Biochemist: What surface does the binder cover? The target is a FixJ family two-component response regulator: MSATPYLVSVVDDDLSVRESLQDLLRAFCHRVETFASAEEFLASEAATLSDCLILDIGMPGMTGPELQREMASRRLHTPIVFITALKDETLRLQLIKRGAVDCLYKPLGAAGLQLALGSALKKRSQ

The starting minibinder has 66 residues: PLPPTQMTKEQRRAFMARVFQRMLPLWRADKKRQAEEEGPLSPEELAREEREFAEDFGRVYAALPQ

Predicted complex (target, then binder):
Amino acid sequence: MSATPYLVSVVDDDLSVRESLQDLLRAFCHRVETFASAEEFLASEAATLSDCLILDIGMPGMTGPELQREMASRRLHTPIVFITALKDETLRLQLIKRGAVDCLYKPLGAAGLQLALGSALKKRSQ
Amino acid sequence: PLPPTQMTKEQRRAFMARVFQRMLPLWRADKKRQAEEEGPLSPEELAREEREFAEDFGRVYAALPQ
């Protein structure tokens, strides 16, 4: 049982998405860090400190699925919730089978995100 | 601005309204992209979905710890 706020990291190359999610997640009473790229995230302390990672699939450079694999190779098992603009149910199911907590389609709803985040943080605390 | 854990109920309401106002244009852009890929929703269907998006923020706010 934790009395401290969780650290949630957001990786998405869209500034408007990062700003909106930062505010929303702070309204959920979490600490939030945002990153414009997977590389920026990996270079930060958040790569080892985050309790949950909200991760866009379709980024320039290292994509979301590539970041997931890179984190696994570094033995970083942070729960991941993917977000995507592309409706591809096959890919969504593959990412979940590979260990993602969820994969949410844009546009993001507040309740759907809250539920996915709750699931991710529950796994972290177990 | 204050951390959310130090906000009054009134301050949290205003903060959530600001979050909604920032997310609404993103929602609309996403719906436009979807219409190009999957065909447009009727105006009535789109209006209903936008209302549901707004009500979703109201429900999340009501569920936040006080």
């Amino acid at each position: 049982m934790s009395a401290t706020p969780y650290l949630v990291s957001v990786v998405d190359d869209d500034l408007s998405v990062r700003e909106s999610l930062q505010d929303l997640l702070r309204a959920f009473c979490h600490r939030v860090e945002t990153f414009a790229s997977a590389e920026e995230f990996l270079a930060s302390e958040a790569a080892t400190l985050s309790d949950c990672l909200i991760l866009d699939i379709g980024m320039p450079g290292m994509t979301g699925p590539e970041l997931q694999r890179e984190m696994a190779s570094r033995r970083l098992h942070t729960p991941i919730v993917f977000i995507t603009a592309l409706k591809d149910e096959t890919l969504r199911l593959q990412l979940i089978k590979r260990g993602a907590v969820d994969c949410l389609y844009k546009p993001l709803g507040a309740a759907g995100l809250q539920l996915a985040l709750g699931s991710a943080l529950k796994k972290r605390s177990q | 601005p204050l951390p959310p854990t130090q906000m009054t109920k009134e301050q949290r309401r205003a903060f959530m309204a600001r979050v909604f106002q920032r997310m609404l244009p993103l929602w609309r852009a996403d719906k436009k992209r979807q219409a190009e890929e999957e065909g447009p929703l009727s105006p009535e269907e789109l209006a209903r979905e936008e209302r549901e998006f707004a009500e979703d923020f109201g429900r999340v706010y009501a569920a936040l710890p006080q």

Structural biologist: Its first helix lies along the target's Ser16 to Phe28 helix and reaches the loop around Lys106 and Pro107. Its second covers the target's Phe28, Ala110 and Ala111. All structures and binding outcomes here are computed from models, not measured.

Biochemist: Substitutions are all in the binder. What about Phe57Tyr, where the ring rests on target Ala110?

Structural biologist: There is no clear predicted change, so the start remains the current lead. Tyrosine adds contacts with target Leu24 and Gly109 and a hydrogen bond to the Leu108 backbone, but losses elsewhere may offset them.

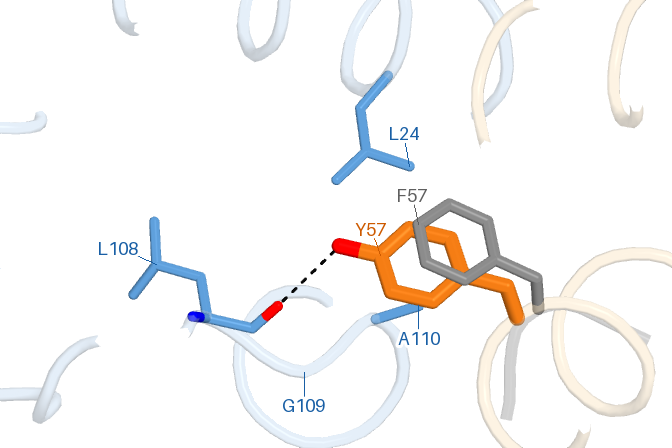
Phe57Tyr near target Leu24, Leu108, Gly109 and Ala110, with the old side chain gray, the new one orange and target residues blue. Here and below, any dashes link polar atoms that lie close in one sampled model; some don't hold up in repeat predictions, and the text doesn't count them.

Biochemist: Take Met23Leu, Gln34Met, Glu38Ala and Phe57Leu. The originals meet target Leu24, the Lys106 backbone, Lys87 and Ala110, respectively.

Structural biologist: This candidate underperforms in silico. Both leucines keep their partners, but Gln34's hydrogen bond and Glu38's salt bridge disappear. Losing those polar links may be the cost.

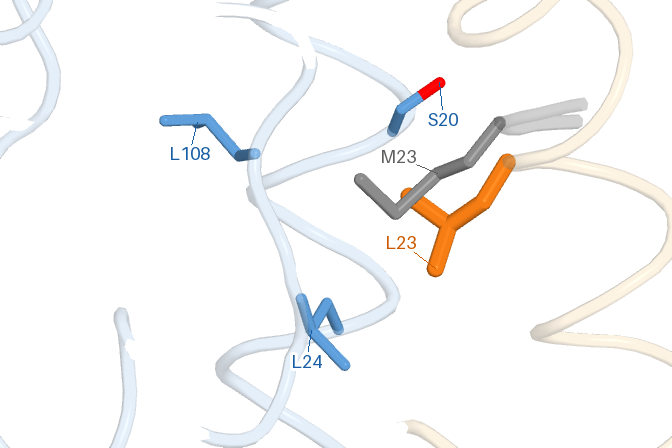
Met23Leu beside target Ser20, Leu24 and Leu108.

Biochemist: And Pro3Ile, Val19Ser, Asp30Leu and Arg33Val? Val19 sits against target Asp23 and Leu24, and Asp30 against Lys106 and Pro107. The others only graze the target.

Structural biologist: A large predicted loss, with no reliable placement of the binder. Serine may be too small and polar to cover target Leu24, though any of the four could contribute.

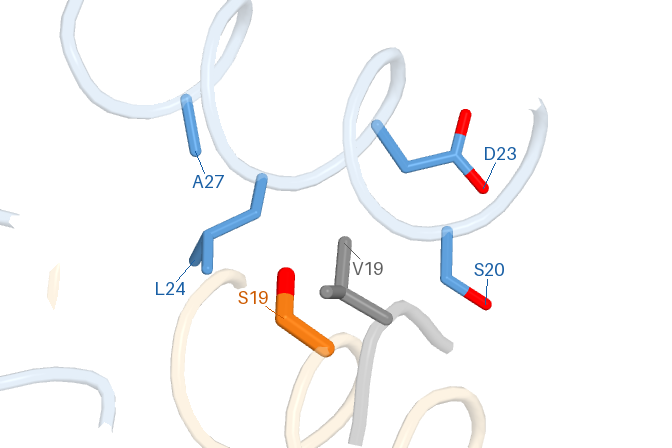
Val19Ser near target Ser20, Asp23, Leu24 and Ala27.

Biochemist: What of Met16Ile, Glu38Leu and Asp56Phe? Met16 touches target Ala27, Glu38 pairs with Lys87, and Asp56 hydrogen-bonds to the Ala110 and Ala111 backbone.

Structural biologist: It underperforms badly in silico, and its position is uncertain. Aspartate suits the exposed backbone NH groups at a helix's start; phenylalanine cannot replace those bonds, which may be part of the trouble.

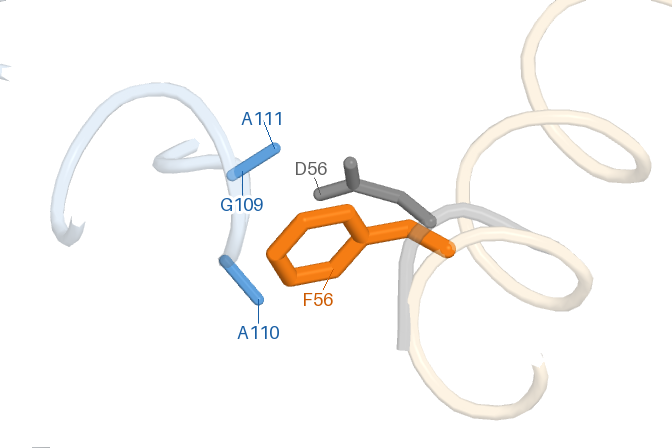
Asp56Phe, laid onto the earlier pose, by target Gly109, Ala110 and Ala111.

Biochemist: How about Phe15Trp alone? That ring lies across target Asp23, Arg26 and Ala27.

Structural biologist: The prediction is about level. Tryptophan stays on target Arg26 and hydrogen-bonds to the Asp23 backbone, apparently an even trade for lost packing.

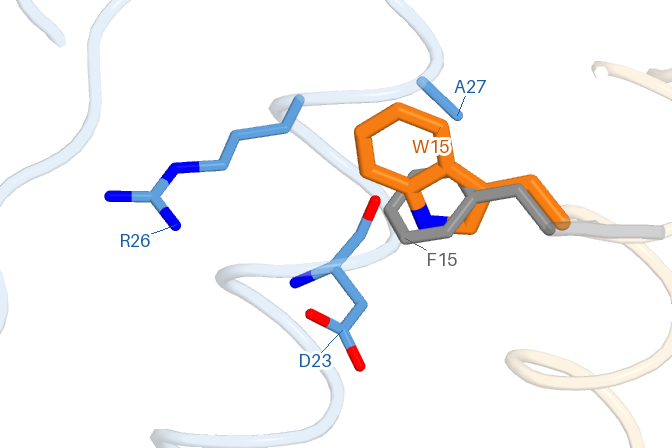
Phe15Trp beside target Asp23, Arg26 and Ala27.

Biochemist: And Pro43Glu, in the second helix, with no lasting target contact?

Structural biologist: It ties in silico. Glutamate finds no target partner either.

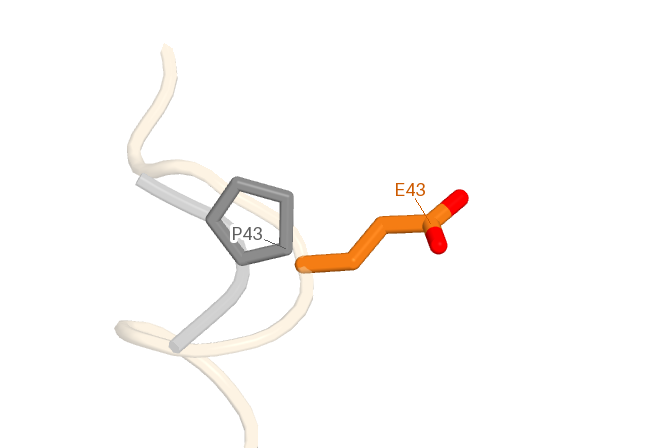
Pro43Glu, with no target residue close enough to draw.

Biochemist: Tyr61 also lacks a lasting contact in that helix. What does Tyr61Met do?

Structural biologist: It brings a large predicted gain and becomes the current lead. Methionine reaches target Phe28, perhaps because a flexible, nonpolar chain fits against that ring more easily than a rigid tyrosine.

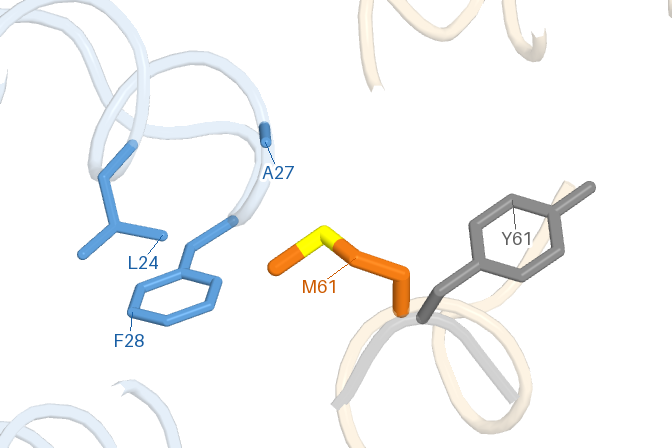
Tyr61Met near target Leu24, Ala27 and Phe28.

Biochemist: Consider Phe15Trp, Met23Thr, Gln34Tyr and Glu37Ser. Phe15 touches target Arg26 and Ala27, Met23 covers Leu24, Gln34 bonds to the Lys106 backbone, and Glu37 is free.

Structural biologist: The predicted loss is large. Tyrosine lies against target Ala85, Lys106 and Pro107 without the hydrogen bond, while threonine leaves Leu24. Either could matter, since Phe15Trp alone looks neutral in the starting design.

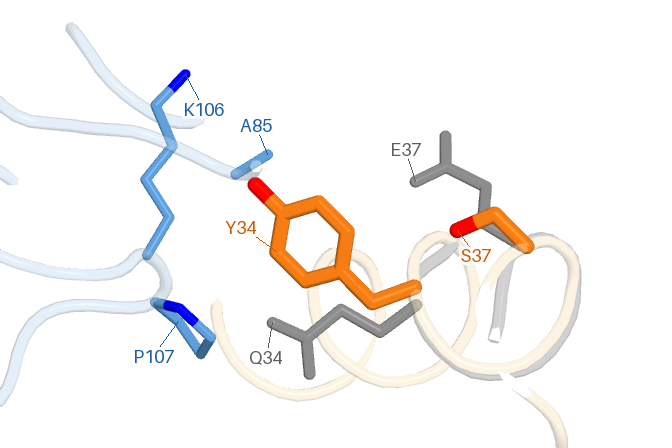
Gln34Tyr and Glu37Ser near target Ala85, Lys106 and Pro107, with the old binder laid onto the new pose.

Biochemist: What about Asp30Leu by itself? In the current lead, Asp30 touches target Pro107.

Structural biologist: It underperforms by a wide margin in silico. Leucine touches both target Lys106 and Pro107, so the contacts don't explain it. Possibly a negative charge suits the lysine's neighborhood.

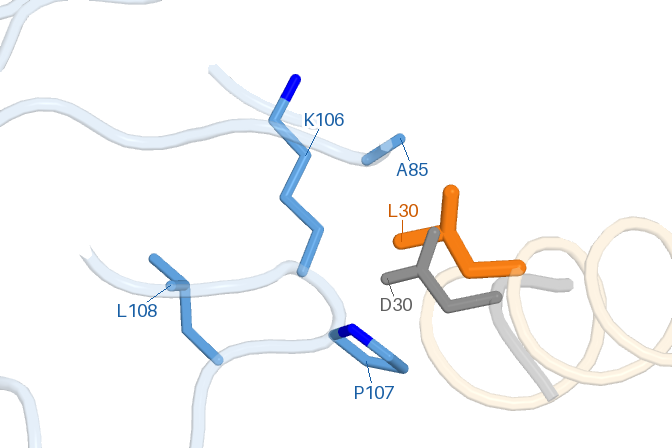
Asp30Leu near target Ala85, Lys106, Pro107 and Leu108.

Biochemist: And Pro4Leu, Phe15Trp and Val19Asn? Pro4 meets target Cys29, Phe15 meets Arg26 and Ala27, and Val19 meets Asp23 and Leu24.

Structural biologist: A heavy predicted loss, with no dependable pose. A polar amide may sit poorly against target Leu24, but replacing the rigid proline could also hurt.

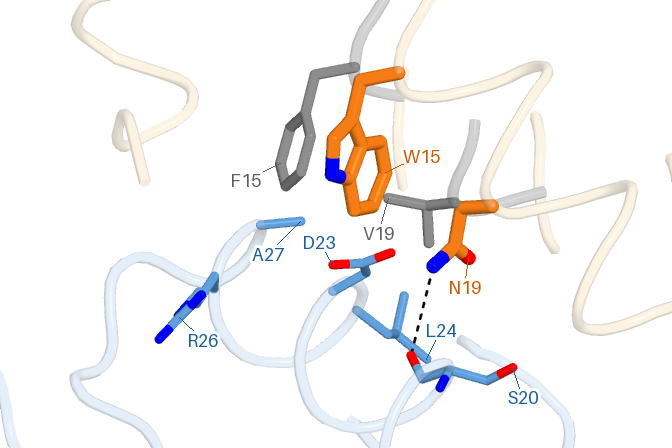
Phe15Trp and Val19Asn near target Ser20, Asp23, Leu24, Arg26 and Ala27.

Biochemist: Then Val19His, Asp30Met, Glu38Gln and Val60Leu? The first three originals meet target Asp23 and Leu24, Pro107, and Lys87; Val60 nestles among Phe28, Ala110 and Ala111.

Structural biologist: This underperforms severely in silico, without a trustworthy complex. Both valine sites may resist larger side chains, and Asp30 again loses its charge; the effects cannot be separated.

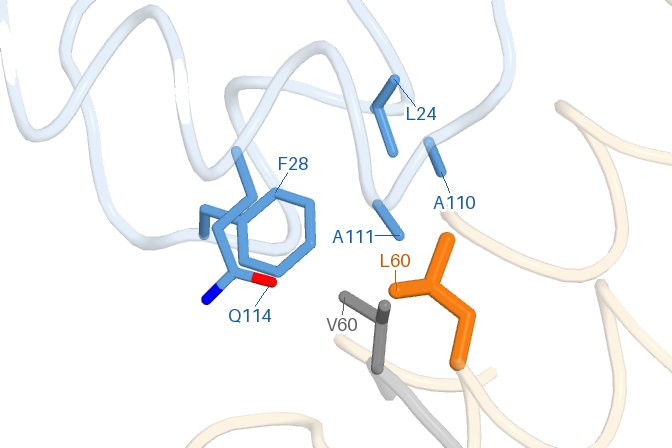
Val60Leu among target Leu24, Phe28, Ala110, Ala111 and Gln114.

Biochemist: How does Gln21Glu fare, at a first-helix position with no steady partner?

Structural biologist: Predicted binding is essentially unchanged, and the new charge engages nothing on the target.

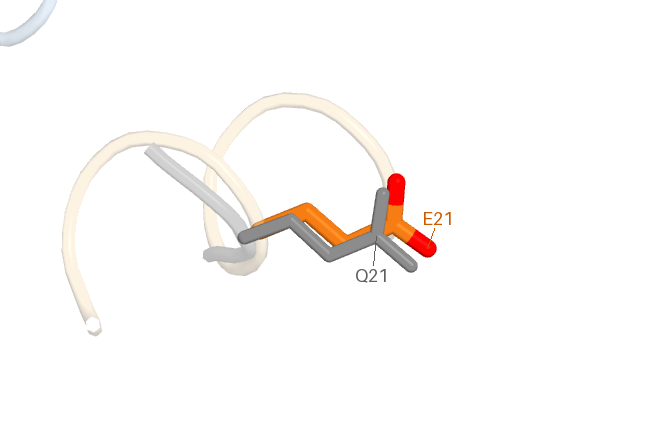
Gln21Glu, with no target residue close enough to draw.

Biochemist: What about Phe15Thr, Met23Phe and Leu64Met? The originals cover target Arg26 and Ala27, Leu24, and Phe28, respectively.

Structural biologist: That gives a predicted loss. Phe23 spreads over target Ser20, Leu21 and Leu24, but Thr15 and Met64 only brush Ala27, and Met61 leaves Phe28. The lost coverage probably outweighs the addition.

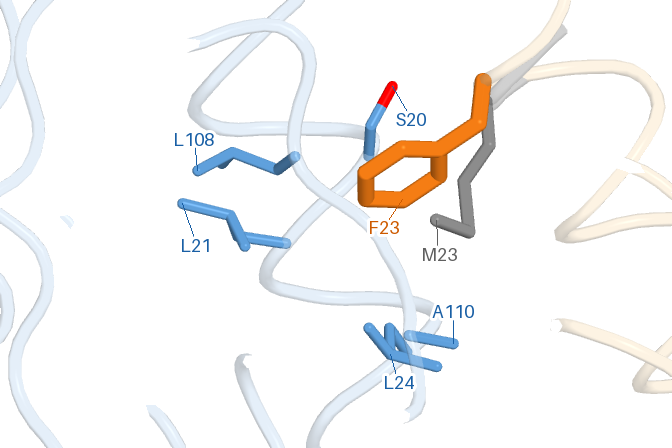
Met23Phe near target Ser20, Leu21, Leu24, Leu108 and Ala110.

Biochemist: And Val19Asn, Leu26Ala and Trp27Ile? Val19 lies on target Asp23 and Leu24, Leu26 on Ser16 and Val17, and Trp27 on Pro107.

Structural biologist: It underperforms sharply in silico, and the model cannot settle its placement. Three nonpolar contacts shrink or turn polar together, plausibly undermining the first helix's grip.

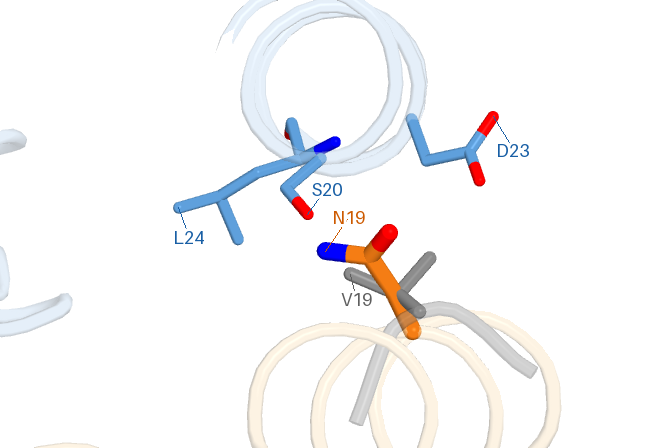
Val19Asn beside target Ser20, Asp23 and Leu24.

Biochemist: Take Arg22Ser, Trp27Leu, Glu38Tyr and Leu64Glu. Arg22 and Glu38 form salt bridges with target Asp23 and Lys87; Trp27 covers Pro107, and Leu64 covers Phe28.

Structural biologist: The predicted loss is steep, and no convincing pose emerges. Removing two charge pairs and a ring, while putting a charge beside target Phe28, offers several possible causes.

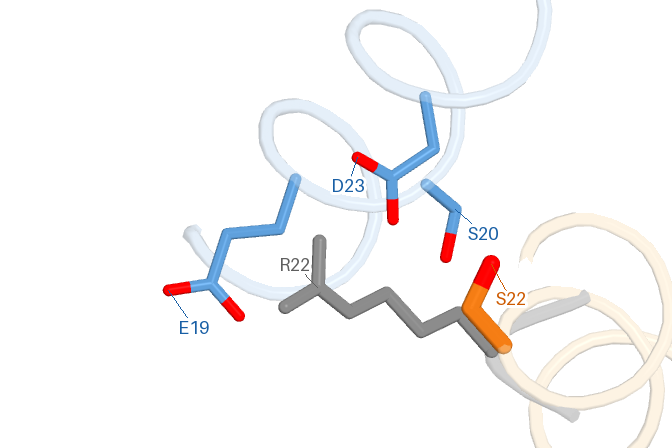
Arg22Ser near target Glu19, Ser20 and Asp23.

Biochemist: What of Met16Tyr, Leu41Gln and Ala63Gly? Only Met16 has a steady contact, with target Ala27.

Structural biologist: This outperforms the current lead in silico and replaces it. Tyrosine keeps that contact and the other two make none, while Met61 leaves target Phe28 and Asp56 loses its bond to Ala110. The contacts don't account for the improvement.

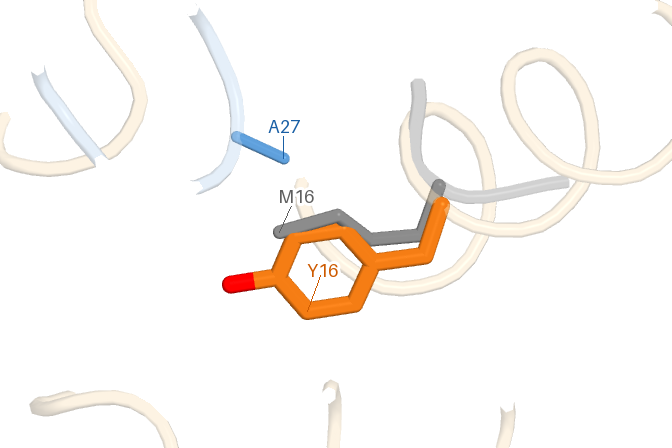
Met16Tyr beside target Ala27.

Biochemist: And Ala14Arg, Pro25Ala, Pro43Glu and Arg59Glu, all at positions without steady target contacts?

Structural biologist: A predicted gain, making this the current lead. None touches the target, but binder Arg18 gains a salt bridge to target Asp23, and Pro4 and Phe15 pack more widely. Removing a mid-helix proline might steady the first helix, though that substitution isn't isolated.

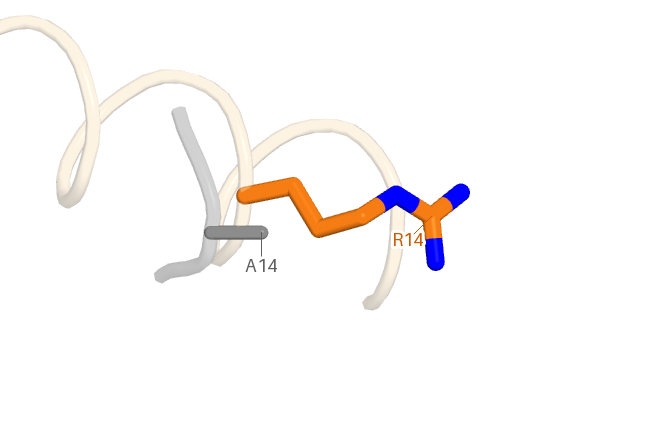
Ala14Arg, with no target residue close enough to draw.

Biochemist: How about Pro4Leu, Phe15Leu, Leu26Phe and Glu38Arg? Pro4 and Phe15 share target Arg26 and Ala27, Leu26 meets Ser16 and Val17, and Glu38 now only skims Lys87.

Structural biologist: It underperforms greatly in silico. Leu4 retains only target Cys29, Leu15 loses contact, and Phe26 touches Val17 and Lys106. Arg38 brings a positive charge beside target Lys87, so repulsion may compound the lost packing.

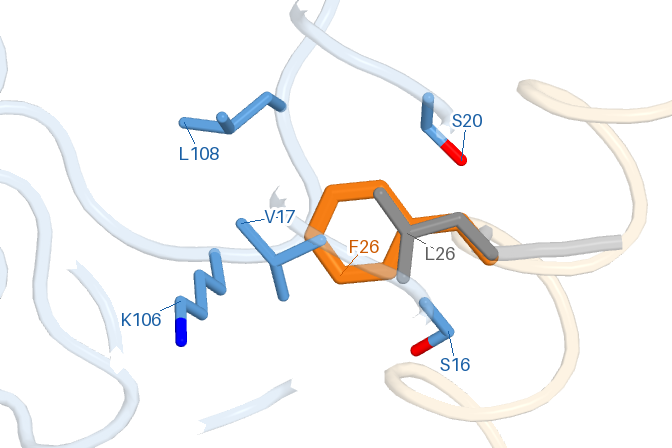
Leu26Phe near target Ser16, Val17, Ser20, Lys106 and Leu108.

Biochemist: Which design comes out best?

Structural biologist: The one carrying Ala14Arg, Met16Tyr, Pro25Ala, Leu41Gln, Pro43Glu, Arg59Glu, Tyr61Met and Ala63Gly. It far outperforms the start in silico, with a confidently modelled interface: PLPPTQMTKEQRRRFYARVFQRMLALWRADKKRQAEEEGPQSEEELAREEREFAEDFGEVMAGLPQ

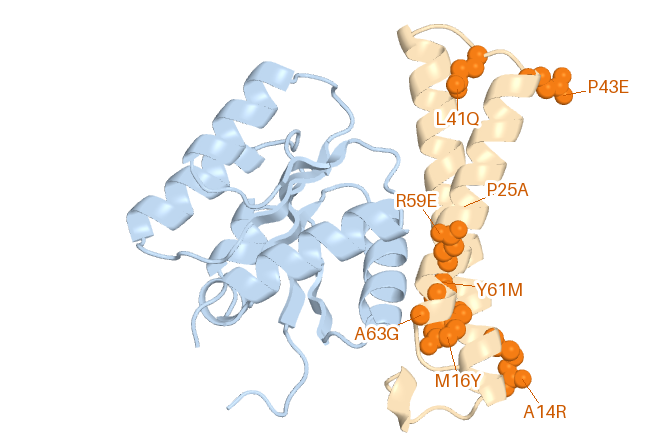
The final complex, with the target pale blue, the binder pale orange and side chains that differ from the start as orange spheres.

Biochemist: So what does this target want?

Structural biologist: The predictions favor nonpolar cover along its helix: an aromatic at binder position 15, compact Val19 and longer Met23 over target Leu24, Leu26 on target Val17, and Val60 and Leu64 around target Phe28. Methionine is favored over tyrosine at binder position 61, although its Phe28 contact doesn't persist. Binder Trp27 covers target Pro107.

Around that, they favor polar partners: binder Arg18 and Arg22 for target Asp23, Gln34 and Asp56 for the target's backbone, and Asp30 near target Pro107. Avoid leucine at binder position 30. More tentatively, since the evidence comes from combined substitutions, avoid polar residues at 19, smaller side chains at 15 or 27, and positive charge facing target Lys87.